User: What is the target, and where does the binder sit?

Expert: It is a bacterial repeat domain-containing protein from Flavobacterium, possibly just one domain of it. The site is mostly strands, mixing aromatic and charged side chains.

User: Here are the target and the starting antibody Fv.

Target: MKKVVVFFLIVMTSMSCSNDDGNNFHYEYIPVDSVVLPSEFKKDSIYELPFKYVRPTTCHFFDGFYYDRNSNIRTIAIVNGVVEQDNCTTAPINPMTEILRFIPTTEASYIFKLWKGEDSNGNDIYDEIEVPVVP

Starting Fv: VH: QITLKESGPTLVKPTQTLTLTCSFSGFSLSTGFVAVGWIRQPPGKALEWLALIDYDDNKFHTTSLKTRLTISKDTSKNQVVLTMTNMDPVDTATYYCARADFVFWTYPSALDIWGQGTTVTVSS VL: ELVLTQPPSVSAAPGQKVTISCSGSSSKLRYTNVSWYQQLPGTAPKLLIYDNEPPSSGIPDRFSGSKSGTSATLGITGLQTGDEADYYCGTWDRRLKAGVFGGGTELTVL

How should I read the comparisons?

Expert: None of these binders has been made or tested; structures and binding effects alike are computed. Each step is compared with the parent sequence, the best so far, and only improvements are carried forward. Numbering is sequential along each chain, and binder residues are marked VH or VL.

User: Is binding preserved, improved or reduced following VH D101L?

Expert: Greatly reduced, the prediction says. VH D101, in CDR-H3, forms a salt bridge with target R69. Leucine cannot pair with that charge, which may explain the loss, though the variant cannot be placed reliably.

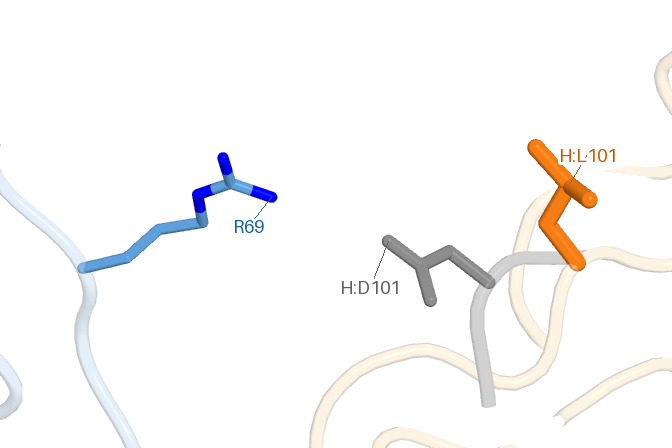
VH D101L beside target R69, with the old side chain gray, the new one orange and target residues blue. Only one of the repeated predictions is pictured each time, with dashes for its possible hydrogen bonds; the text counts only contacts that most of the models share.

User: Does binding go down after VL N33G?

Expert: Yes, predicted binding falls steeply. In CDR-L1, VL N33 rests against target Y66 and hydrogen-bonds to it and to the backbone of target Y67. Glycine has no side chain for either job, and no dependable pose emerges.

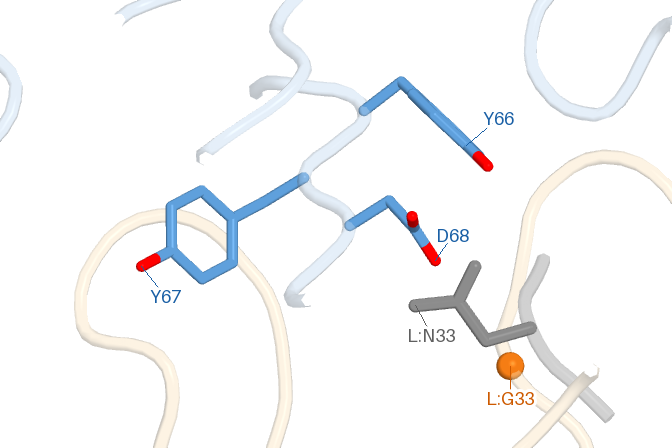
VL N33G with target Y66, Y67 and D68.

User: How should VL R94N rank against the parent sequence?

Expert: Far below it in predicted binding. VL R94, in CDR-L3, lies against target Y27 and V79, forms a salt bridge with D63, and hydrogen-bonds to the backbone of D63 and F65. Asparagine is neutral and probably too short to span these partners, although the variant's placement is uncertain.

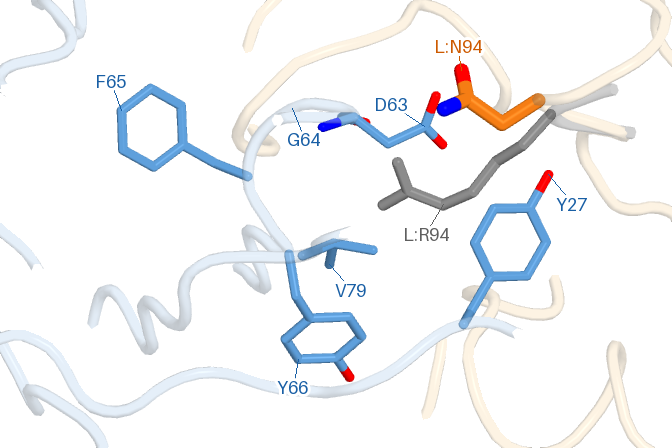
VL R94N laid onto the parent's pose, with target Y27, D63, F65 and V79.

User: What is the expected effect of VH W105N?

Expert: It is expected to enhance binding, so it enters the parent sequence. The CDR-H3 tryptophan touches target F62 and F65. Asparagine keeps both contacts, adds a hydrogen bond to the backbone of target I99, and pairs its own backbone with that of F65. A smaller, polar residue seems to suit these strands.

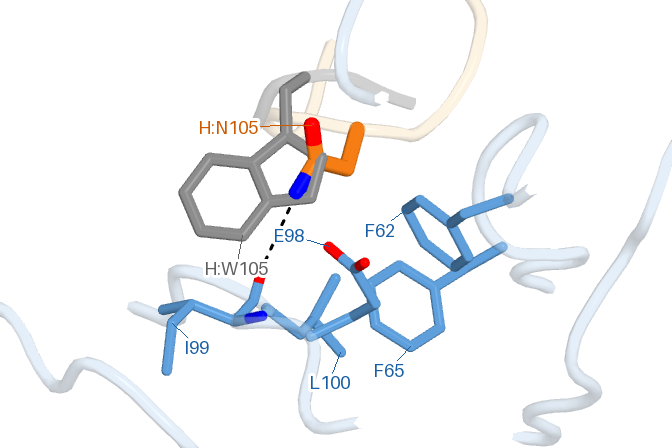
VH W105N with target F62, F65 and I99.

User: Would you expect VL Y31F to loosen the binder's hold?

Expert: Yes, the modelled hold loosens. VL Y31, in CDR-L1, sits against target Y27, E28 and Y29 and hydrogen-bonds to the Y27 backbone. Phenylalanine keeps the packing and adds target V79, but lacks the hydroxyl and loses the bond. The pose also moves, so the bond alone may not be responsible.

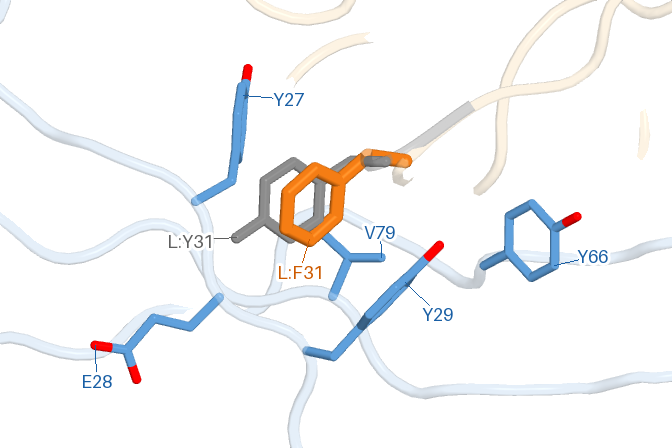
VL Y31F with target Y27, E28, Y29 and V79.

User: Does VH Y107W preserve, improve or reduce binding?

Expert: It sharply reduces predicted binding. The CDR-H3 tyrosine leans on target Y66, whereas tryptophan only grazes target G64. The binder shifts, losing hydrogen bonds from VH N105 to target F65 and from VL D51 to target Y66. The larger ring probably fits poorly.

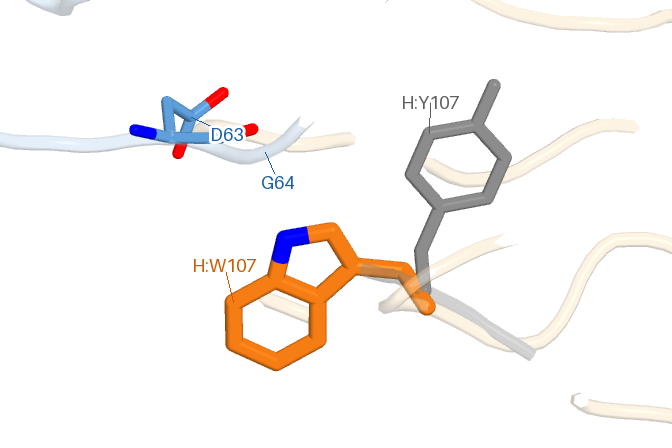
VH Y107W near target D63 and G64, with the old binder laid onto the new pose.

User: After VH N105Y, does binding drop?

Expert: Yes, it is predicted to drop. Asparagine's packing and its bonds to the backbone of target F65 and I99 give way to faint contact with target I99 and R101 in an altered pose. Like the comparison with tryptophan, this suggests that a big ring suits the position less well.

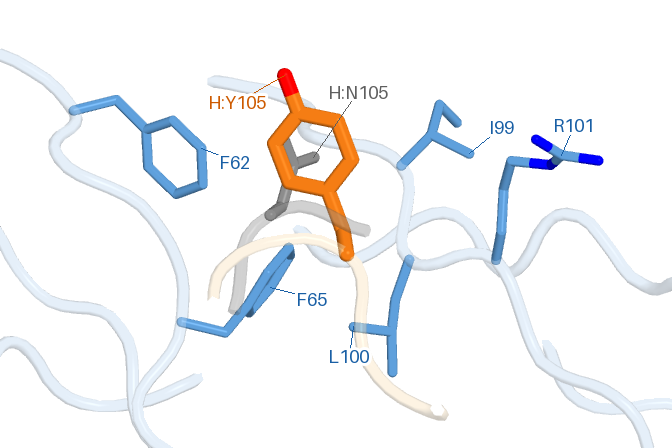
VH N105Y with target F62, F65, I99 and R101.

User: Where does VL P54E rank against the parent sequence?

Expert: Above it in computed binding, so the substitution stays. The CDR-L2 proline hardly reaches target N70, while glutamate lies against it and makes a hydrogen bond, plausibly thanks to its longer, polar side chain. Nearby, VL D51 trades its bond to target Y66 for one to the backbone of target R69.

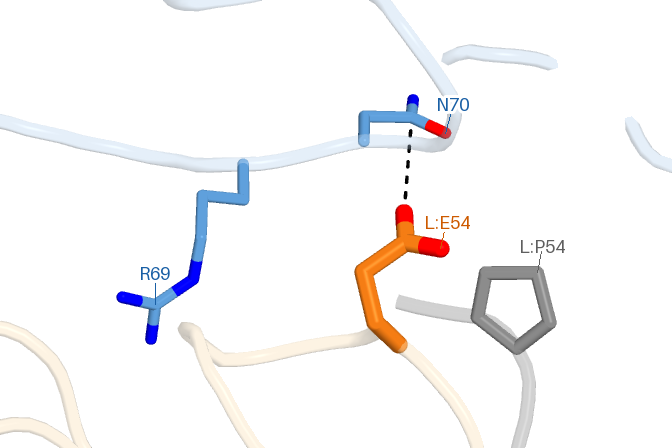
VL P54E near target R69 and N70, with the old binder laid onto the new pose.

User: What effect should I expect from VH V103D?

Expert: It is expected to diminish binding greatly. The CDR-H3 valine makes nonpolar contact with target Y67 and L100. Aspartate instead forms a salt bridge with target R69, and the binder moves: VH F33 leaves target R101 and F102, and VH D56 loses its salt bridge to R101. In this parent sequence, the new pairing apparently costs more than it returns.

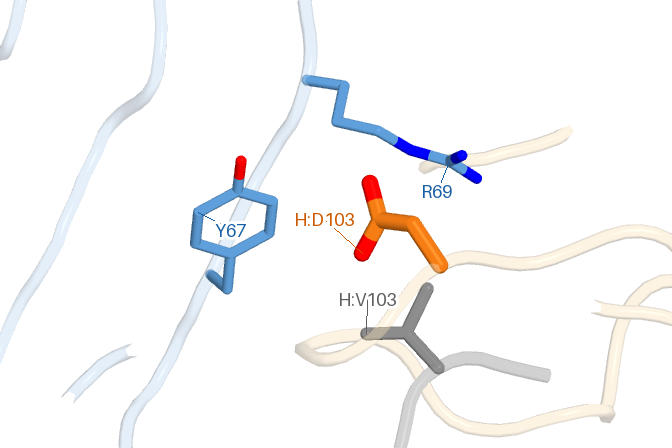
VH V103D near target Y67 and R69, with the old binder laid onto the new pose.

User: Would VL E53W loosen the hold?

Expert: No, the predicted hold is about the same, so glutamate stays. VL E53, in CDR-L2, has no consistent target contact, and tryptophan merely brushes target D68 and N70. Neither seems to contribute much.

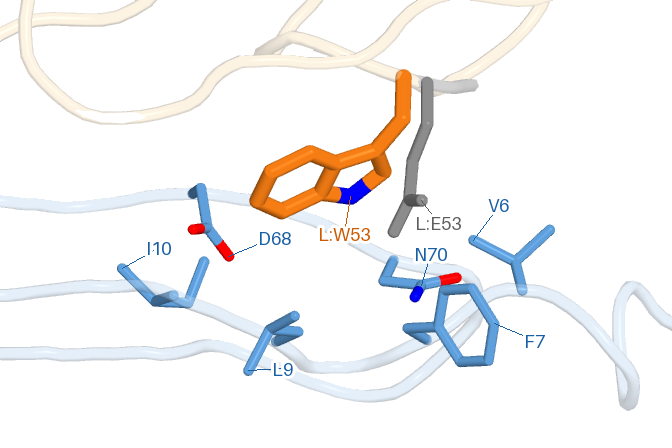
VL E53W with target residues including D68 and N70.

User: On the current parent sequence, is binding preserved, improved or reduced by VL Y31F?

Expert: Roughly preserved in the prediction, so tyrosine remains. Phenylalanine again loses the bond to the target Y27 backbone, keeps the ring's packing and reaches target V79. These local contacts do not explain why the same substitution fares worse earlier.

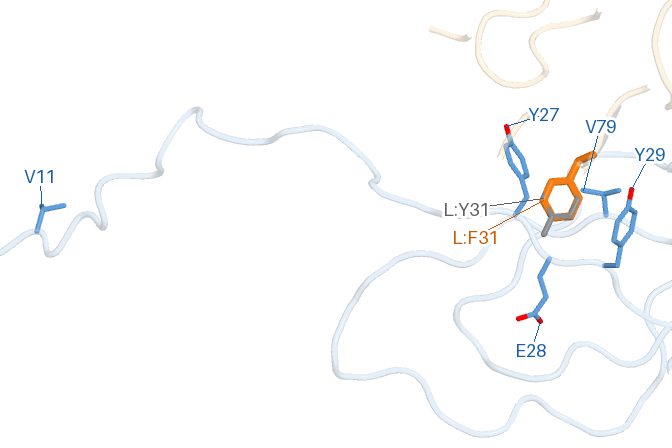
VL Y31F with target V11, Y27, E28, Y29 and V79.

User: Does binding go down with VL N33G on this parent sequence?

Expert: Yes, computed binding again falls a long way. The hydrogen bonds to target Y66 and the Y67 backbone go with the side chain, and the complex has no trustworthy arrangement. This asparagine looks like an anchor in both backgrounds.

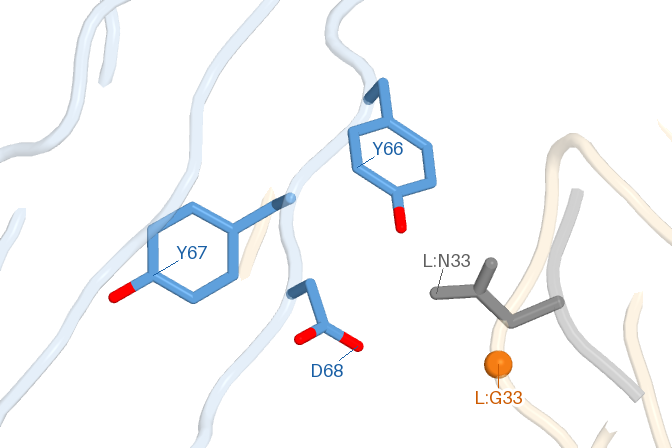
VL N33G beside target Y66, Y67 and D68.

User: How does VH T106Y rank against the parent sequence?

Expert: Below it in predicted binding. The CDR-H3 threonine rests on target Y67, but tyrosine finds no lasting partner. The binder repositions, and VH V103 and VH F104 lose their earlier packing, suggesting that the ring is too bulky here.

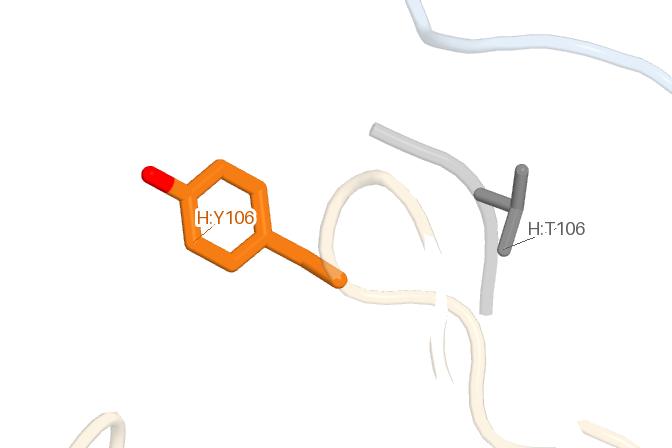
VH T106Y with the old binder laid onto the new pose and no target residue close enough to draw.

User: What is VL R95N expected to do?

Expert: It is expected to diminish binding. In CDR-L3, VL R95 lies along target N23 and F25, hydrogen-bonds to the N23 backbone, and bonds through its own backbone to target Y27. Asparagine only skims F25 and Y27, probably for lack of reach.

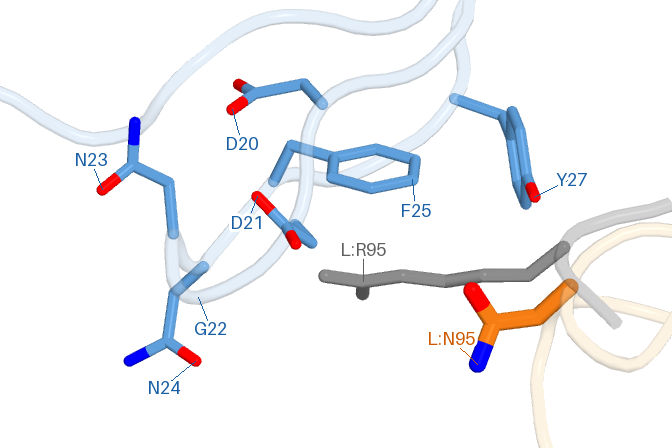
VL R95N with target N23, F25 and Y27.

User: Would you expect VH F104S + VL K28E to loosen the hold?

Expert: No, the modelled hold tightens, and both are carried forward. In CDR-H3, serine keeps phenylalanine's contact with target R101 and adds a hydrogen bond to its backbone. In CDR-L1, glutamate touches target Y27, as lysine does. Elsewhere, VH S109 gains a bond to target R69, VH V103 leaves target L100, and VH N105 loses its backbone pairing with target F65. Because the substitutions arrive together, neither can take the credit alone.

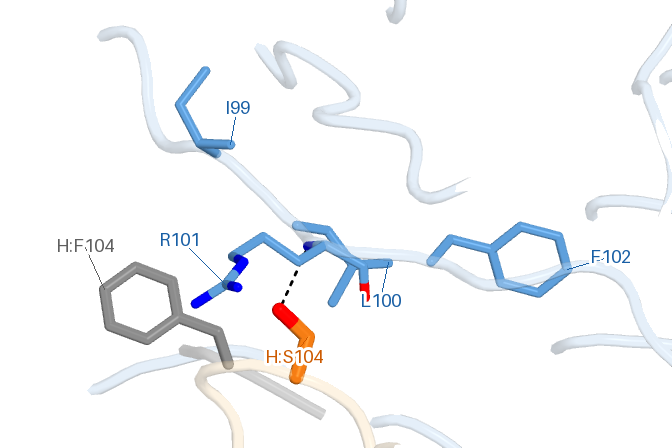
VH F104S with target I99, L100, R101 and F102.

User: With those in place, does VH V103D preserve, improve or reduce binding?

Expert: It improves predicted binding and is kept. Valine here touches only target Y67. Aspartate hydrogen-bonds to Y67, forms a salt bridge with target R74, contacts F102 and pairs backbones with I103. VH N105 now pairs backbones with target R101, while VH D101 swaps its salt bridge with target R69 for a backbone hydrogen bond. The preceding two substitutions presumably let the loop settle differently, giving the charge a new partner.

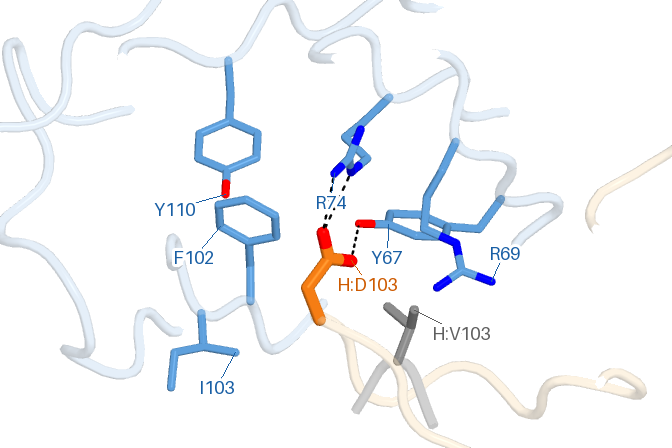
VH V103D near target Y67, R74, F102 and I103, with the old binder laid onto the new pose.

User: Which design ranks highest overall?

Expert: The one carrying VH V103D + F104S + W105N and VL K28E + P54E. Its predicted binding is far better than the start's, and its interface is modelled with confidence.

Final Fv: VH: QITLKESGPTLVKPTQTLTLTCSFSGFSLSTGFVAVGWIRQPPGKALEWLALIDYDDNKFHTTSLKTRLTISKDTSKNQVVLTMTNMDPVDTATYYCARADFDSNTYPSALDIWGQGTTVTVSS VL: ELVLTQPPSVSAAPGQKVTISCSGSSSELRYTNVSWYQQLPGTAPKLLIYDNEEPSSGIPDRFSGSKSGTSATLGITGLQTGDEADYYCGTWDRRLKAGVFGGGTELTVL

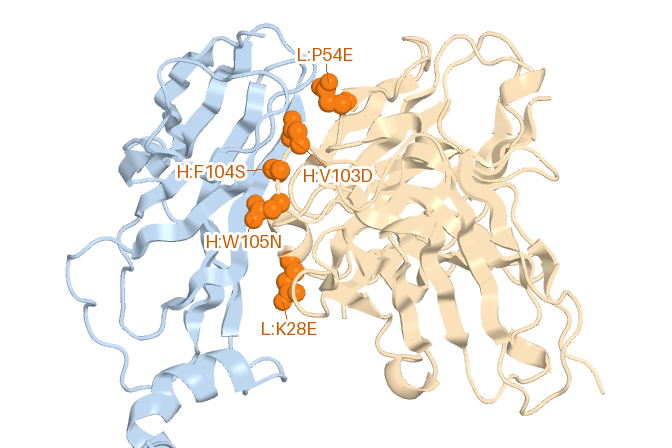
The whole final complex, with the target pale blue, the binder pale orange and side chains that differ from the start as orange spheres.

User: What does this target want from a binder?

Expert: In VL, the predictions favor asparagine at 33 against target Y66 and Y67, arginine at 94 beside target D63, and arginine at 95 along target F25. They also favor glutamate at VL 54 to reach target N70, and a ring at VL 31 over target Y27 to Y29, with tyrosine the safer choice.

In VH, they favor aspartate at 101 near target R69, and compact polar residues at 103 to 105 that can bond to the target's backbone around R101 to I103, where VH F33 also packs. Aspartate at VH 103 is favored only with VH F104S + VL K28E present.

They argue against large rings at VH 105 or 106, tryptophan at VH 107, leucine at VH 101, and shortening VL N33, VL R94 or VL R95.